# Side-chain edits in a minibinder against a bacterial HicB family protein

The site on this bacterial HicB family protein posed a mixed chemical problem. Acidic side chains, which are costly to remove from water, lay among nonpolar groups on a surface built from helix, strand and loop. A 70-residue helical minibinder had to accommodate both.

Target sequence: MINSLSYDGFTANIQFSPADEVFFGKLIGVNDLVTFEGTSVEELKQGMKDAVDDYIETCKALGKLPDKSYKGVFNVRVSSELHKKIALLASQYDVTLNDFVKSVLQYASAHQELGDEVFGLR

Starting binder sequence: SEEEIVREAVERYGDNPDFRTILRGYRNQRARIIGNGKDTKEKQAELDENFEQFLRHLAIFEELVRKANQ

Computed backbone of the complex, before any changes:
Amino acid sequence: MINSLSYDGFTANIQFSPADEVFFGKLIGVNDLVTFEGTSVEELKQGMKDAVDDYIETCKALGKLPDKSYKGVFNVRVSSELHKKIALLASQYDVTLNDFVKSVLQYASAHQELGDEVFGLR
Amino acid sequence: SEEEIVREAVERYGDNPDFRTILRGYRNQRARIIGNGKDTKEKQAELDENFEQFLRHLAIFEELVRKANQ
């Protein structure tokens, strides 16, 4: 399912407004609001370029690097049953729970077939 | 008000090229929000967020100016 657009190392989520027949884009993985719109793919790509270029110039003026990526930390809620199961698996492999989860996430990120199976996209 | 705060910042820092860049980014983003087709409530929420972002950027800029005067 395609609902994102990339430019210059930034990613934006794209939403459609049926009432106005327009697409809206919003950067993800940045601290600041960066939005744009378009009524065609060409307009949307140009709008993203302009918004990102403006954001980069603003960051330069503020003496900060653009936040182009995720920070590598996030929170997940899991059931107590799953928590216990993965803690036991990590212990079996003699790794920390954190290292076990990181390794599984790395594996899943490289194996799109797992996501397709889990979310019914196959 | 938003208009008064922005006007005061322009009076104070309008000759500074870095401030002018920050102001342009704020105004360009504001224009994109005004021109989008989202409903009035969603649009106002984004306008408010854009102004709060400008205030955060202004605070960073003011700290840079303060350090430069040390």

All structures and effects on binding came from computational prediction, not measurement. Each mutant was made from the best design so far.

## D18F

Binder Asp18, early in helix 2, rested against target Ala61 and was replaced by phenylalanine. Predicted affinity decreased sharply. The mutant could not be placed reliably, perhaps because of the ring's bulk or the missing charge.

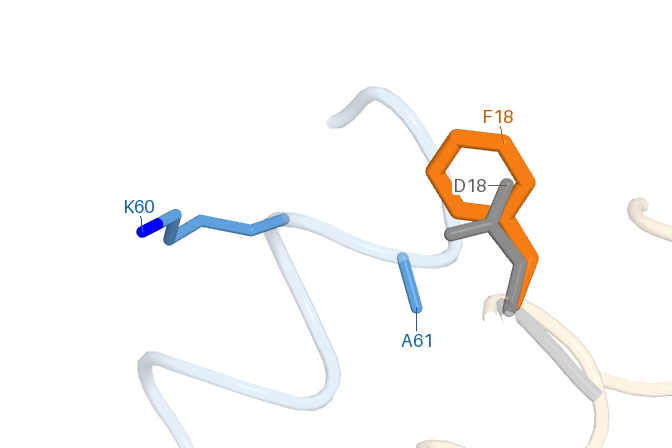
D18F overlaid on the earlier pose near target Lys60 and Ala61, with the old side chain gray, the new one orange and target residues blue. Each close-up shows one of several predicted models, with close polar atoms joined by dashes; the text goes by what most predictions agree on, which may be fewer bonds.

## Q53M

Methionine replaced binder Gln53 in helix 3, which touched target Asp32 and Leu33 and hydrogen-bonded to the latter's backbone. The modelled interaction became much weaker, with no dependable pose. Methionine probably could not replace the amide's hydrogen bond.

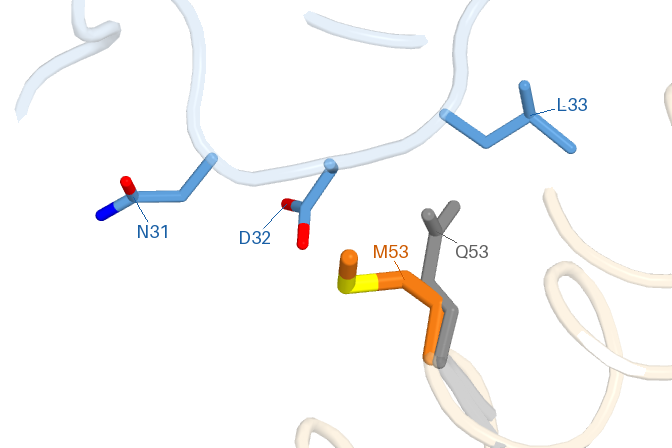
Q53M on the earlier pose, beside target Asn31, Asp32 and Leu33.

## D18N

Binder Asp18, against target Ala61, was changed to its neutral amide. This was expected to hurt binding greatly, and the placement became uncertain. Since the size hardly changed, the negative charge seemed important.

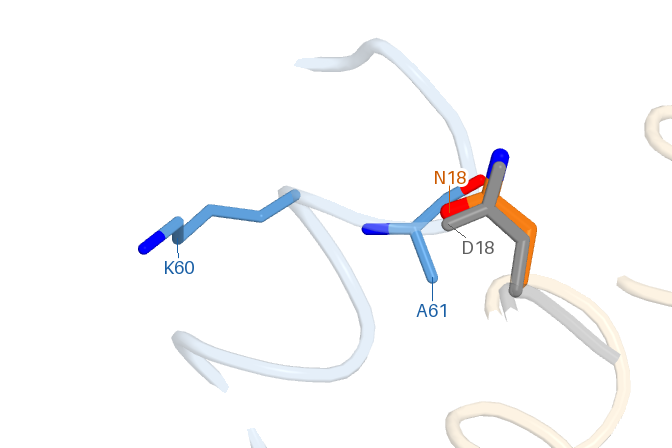
D18N on the earlier pose, near target Lys60 and Ala61.

## R56K

Binder Arg56 in helix 3, salt-bridged to target Asp32, became lysine. Predicted affinity fell steeply, and no convincing complex emerged. Charge alone was apparently insufficient without arginine's reach or its broad hydrogen-bonding group.

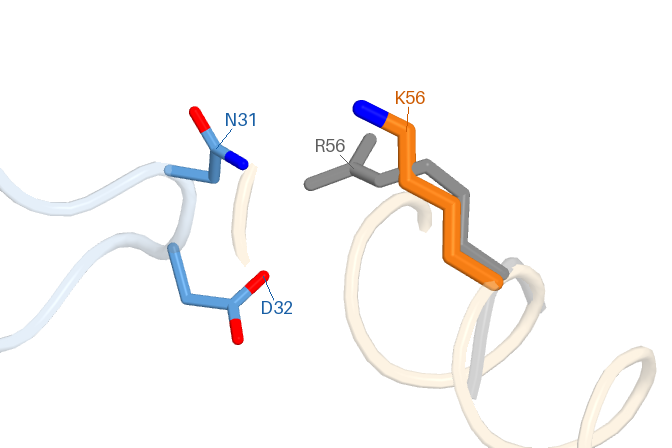
R56K on the earlier pose, with target Asn31 and Asp32.

## D18P/K38G

Proline replaced binder Asp18, against target Ala61, and glycine replaced binder loop residue Lys38, against target Phe24. The modelled interaction weakened greatly and its geometry was unresolved. Lost side chains or altered backbone flexibility at either position could have been responsible.

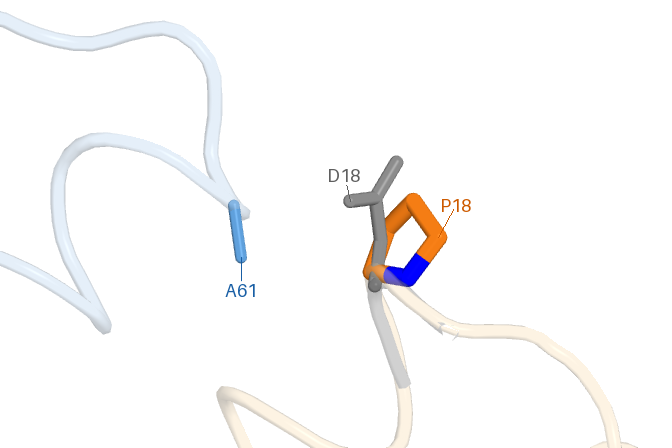
D18P on the earlier pose, next to target Ala61.

## D15G/N50L

Binder Asp15, a loop residue without persistent target contact, became glycine, while Asn50 in helix 3, which grazed target Leu33, became leucine. Predicted affinity increased, and both edits were carried forward.

Gly15 still had no persistent contact, and Leu50 only brushed Leu33. Elsewhere, binder Gln29 gained packing against target Thr35, while binder Arg32 lost its hydrogen bond to the Thr35 backbone and its contact with target Phe36. These changes did not clearly explain the gain. Glycine may have eased a turn, or leucine stabilized the helix, but neither edit was tested alone.

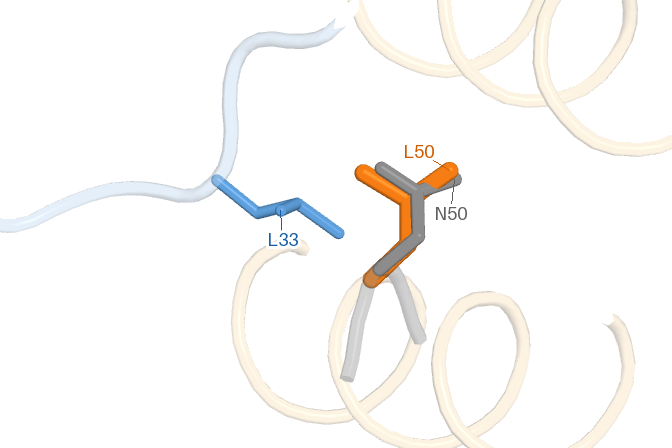
N50L beside target Leu33.

## D18K

Lysine reversed the charge of binder Asp18, the neighbour of target Ala61. A large decrease in predicted affinity followed, without a trustworthy pose. Every replacement here had removed the carboxylate, which may have stabilized the start of the helix or complemented nearby target Lys60.

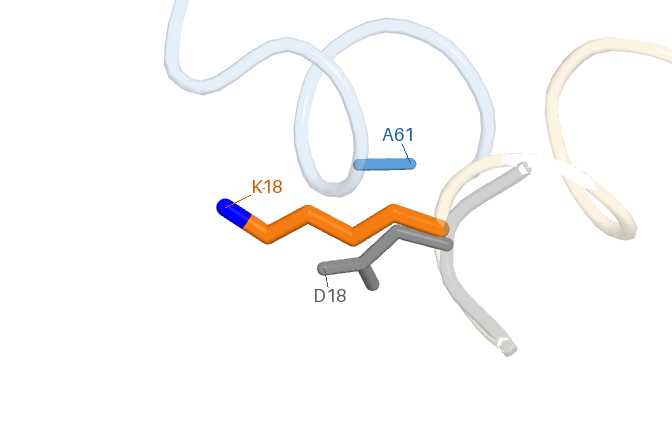
D18K on the earlier pose, near target Ala61.

## G37D

Binder loop residue Gly37, in slight contact with target Asp20 and Phe24, became aspartate. The edit was expected to hurt binding severely. Asp37 made the same marginal contacts, which left the loss unexplained, although repulsion from Asp20 or strain in the loop was plausible.

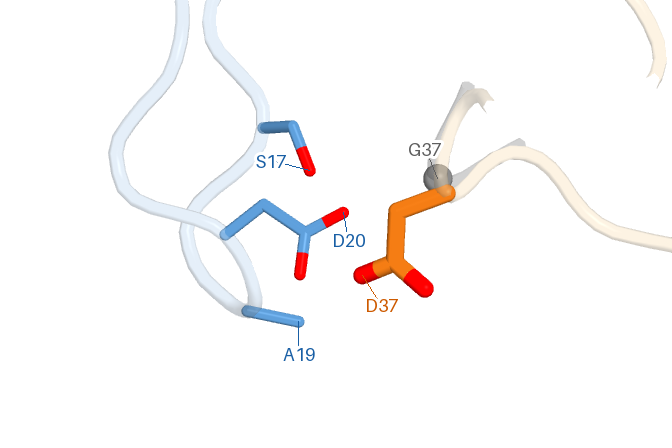
G37D near target Ser17, Ala19 and Asp20, with the old binder overlaid on the new pose.

## I22Y/H57I

Tyrosine replaced binder Ile22 in helix 2, which lay against target Ala61 and Leu62. Isoleucine replaced binder His57 in helix 3, which also touched Leu62 and hydrogen-bonded to target Asp32. The modelled interaction grew far weaker, leaving no reliable arrangement. Crowding by tyrosine, loss of the hydrogen bond, or both may have contributed.

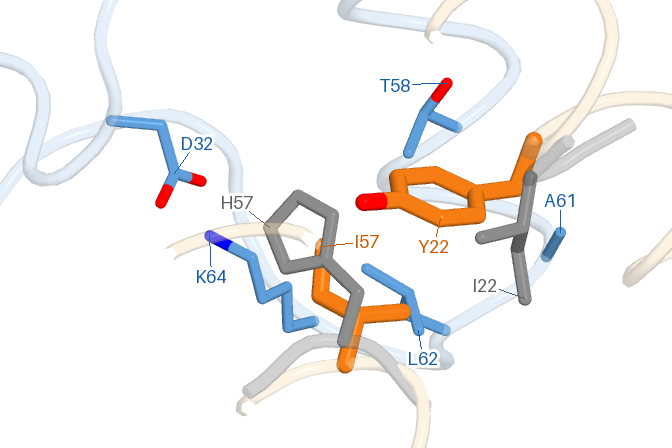
I22Y/H57I on the earlier pose, among target Asp32, Thr58, Ala61, Leu62 and Lys64.

## N36M

Binder loop residue Asn36, which leaned on target Phe24, became methionine. The modelled interaction got stronger, making this the best design so far. Met36 lay instead along target Thr35, Phe36 and Glu37, and the backbone of binder Gly37 gained a hydrogen bond to Glu37. The longer, flexible nonpolar chain probably helped seat the loop against the target strand.

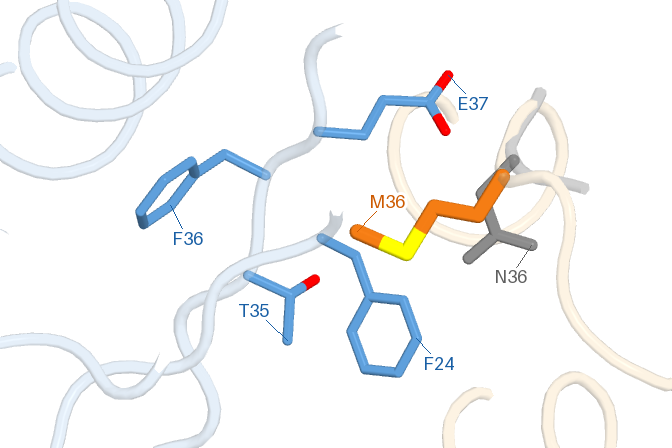
N36M with target Phe24, Thr35, Phe36 and Glu37.

## L50M

Binder Leu50, at the fringe of target Leu33, was exchanged for methionine. Predicted affinity dropped markedly, and the binder's position became doubtful. So slight a contact offered little explanation, though leucine's branched shape may have mattered more than hydrophobicity alone.

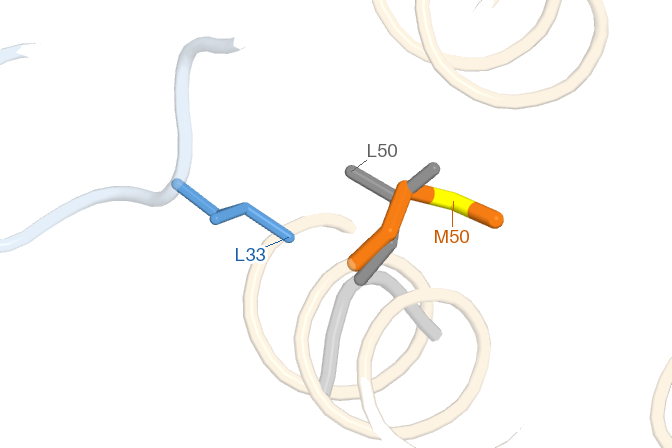
L50M on the earlier pose, beside target Leu33.

## G35K/F61E

Binder loop residue Gly35, which skimmed target Glu37, became lysine, and binder Phe61 in helix 3, which skimmed target Leu62, became glutamate. Together they were expected to hurt binding substantially. No credible pose was obtained. The loop may have needed glycine's flexibility, or the new acid may have disturbed nonpolar packing.

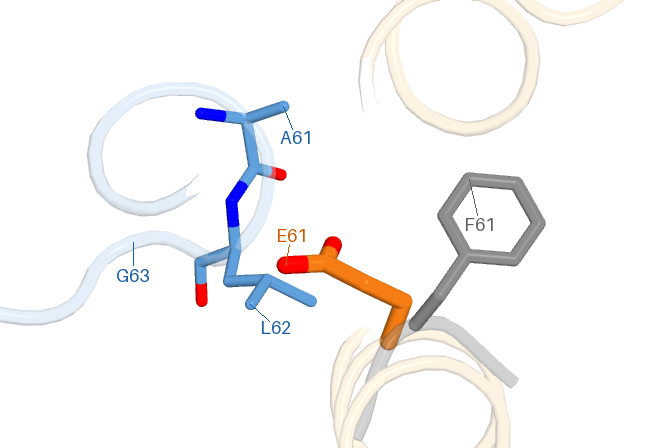
F61E on the earlier pose, near target Ala61, Leu62 and Gly63.

## E49M/Q53L

In binder helix 3, methionine replaced Glu49, which contacted target Leu33, and leucine replaced Gln53, which touched target Asp32 and hydrogen-bonded to the Leu33 backbone. Predicted affinity was far lower, and the new contacts could not be assigned. As with Q53M, a lost hydrogen bond was a likely cause, although E49M may have contributed.

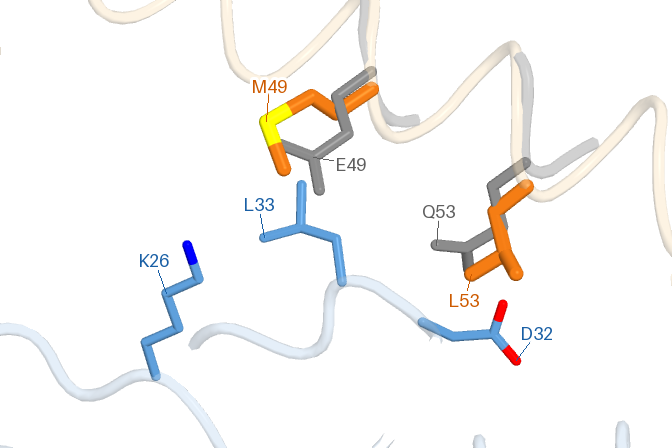
E49M/Q53L on the earlier pose, with target Lys26, Asp32 and Leu33.

## I22N

Binder Ile22, packed against target Ala61 and Leu62, became asparagine. The result was a much weaker modelled interaction with no settled orientation. A polar amide presumably covered this nonpolar patch poorly.

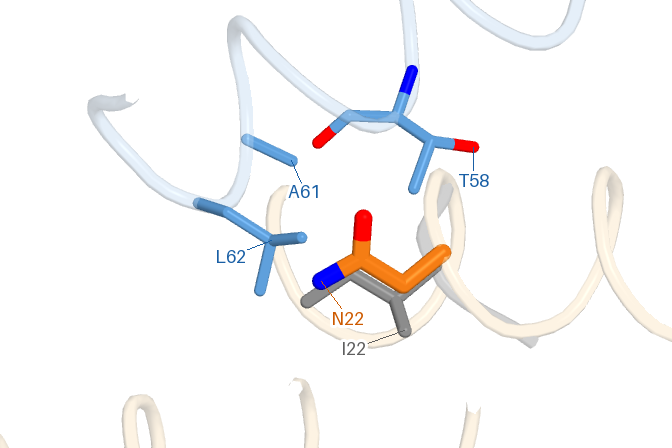
I22N on the earlier pose, facing target Thr58, Ala61 and Leu62.

## G25K/R32Y

In binder helix 2, lysine replaced Gly25, which lightly touched target Thr58, and tyrosine replaced Arg32, which contacted target Ala51 and formed a salt bridge with target Asp54. Predicted affinity decreased greatly, and the complex was poorly defined. The missing salt bridge and the added bulk were both possible causes.

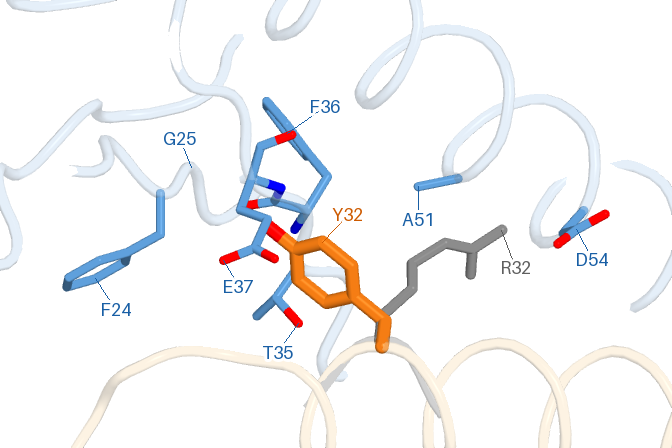
R32Y on the earlier pose, among target Phe24, Gly25, Thr35, Phe36, Glu37, Ala51 and Asp54.

## M36T

Binder Met36, lying along target Thr35, Phe36 and Glu37, became threonine. The modelled interaction weakened sharply. Thr36 made no lasting target contact and the binder shifted, losing the packing of its Gln29 on Thr35 and the hydrogen bond from its Gly37 to Glu37. Threonine, like the original asparagine, was probably too short to lie along the strand.

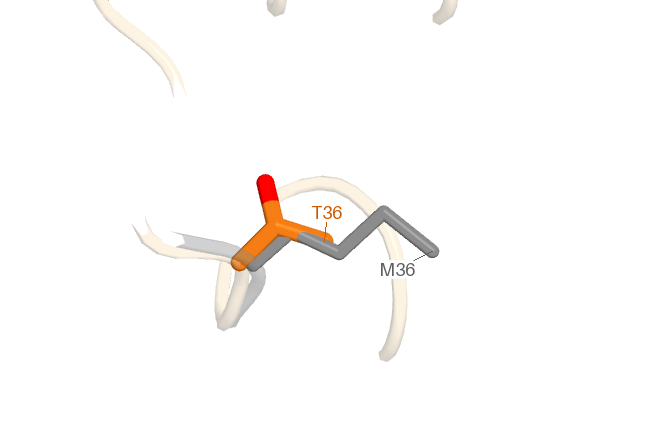
M36T with the old binder overlaid on the new pose and no target residue close enough to draw.

## E42R

Binder Glu42 in helix 3, which had no consistent target contact, became arginine. This was expected to help binding, and the edit was kept.

Arg42 packed against target Phe24. Binder Arg24 gained a salt bridge to target Asp54, binder Arg32 a hydrogen bond to the backbone of target Asp50, and binder Asp39 a contact with target Ala19. In exchange, binder Gln29 and Met36 stopped packing against target Thr35, and Met36 also left target Phe36. Arginine can lie against aromatic rings, and the charge reversal probably suited the acidic surface.

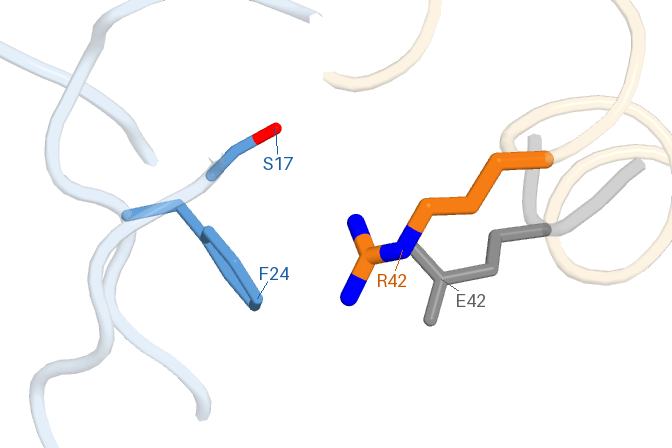
E42R near target Ser17 and Phe24.

## The final design and the preferences of the site

The best design overall carried D15G/N36M/E42R/N50L. Its predicted affinity was far higher than that of the starting design, and its interface was modelled with confidence.

Final binder sequence: SEEEIVREAVERYGGNPDFRTILRGYRNQRARIIGMGKDTKRKQAELDELFEQFLRHLAIFEELVRKANQ

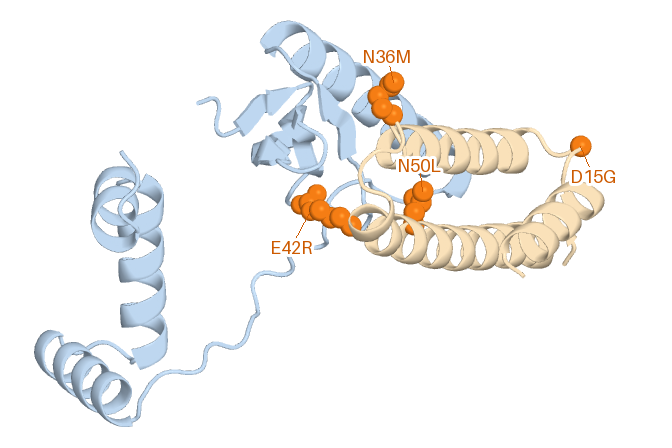
The final complex, with the target pale blue, the binder pale orange and side chains that differ from the start as orange spheres.

The predictions favored a binder that met the target's acids with arginine: Arg24 and Arg32 at target Asp54, and Arg56, assisted by His57, at target Asp32. Binder Gln29 and Gln53 supplied amides to the backbone of target Thr35 and Leu33, respectively. Nonpolar binder residues Ile22, Ile60 and Leu64 covered target Leu62, and binder Arg42 met target Phe24. Several of these roles rested on modelled contacts rather than on isolated edits.

The predictions also favored aspartate at binder position 18, glycine at 37, leucine over methionine at 50, and methionine at 36, although Met36 was not among the steady contacts of the final complex. They argued against removing the charge at 18, placing a polar amide at 22, shortening the side chain at 36, adding an acid at 37, making 53 nonpolar, or substituting lysine for arginine at 56.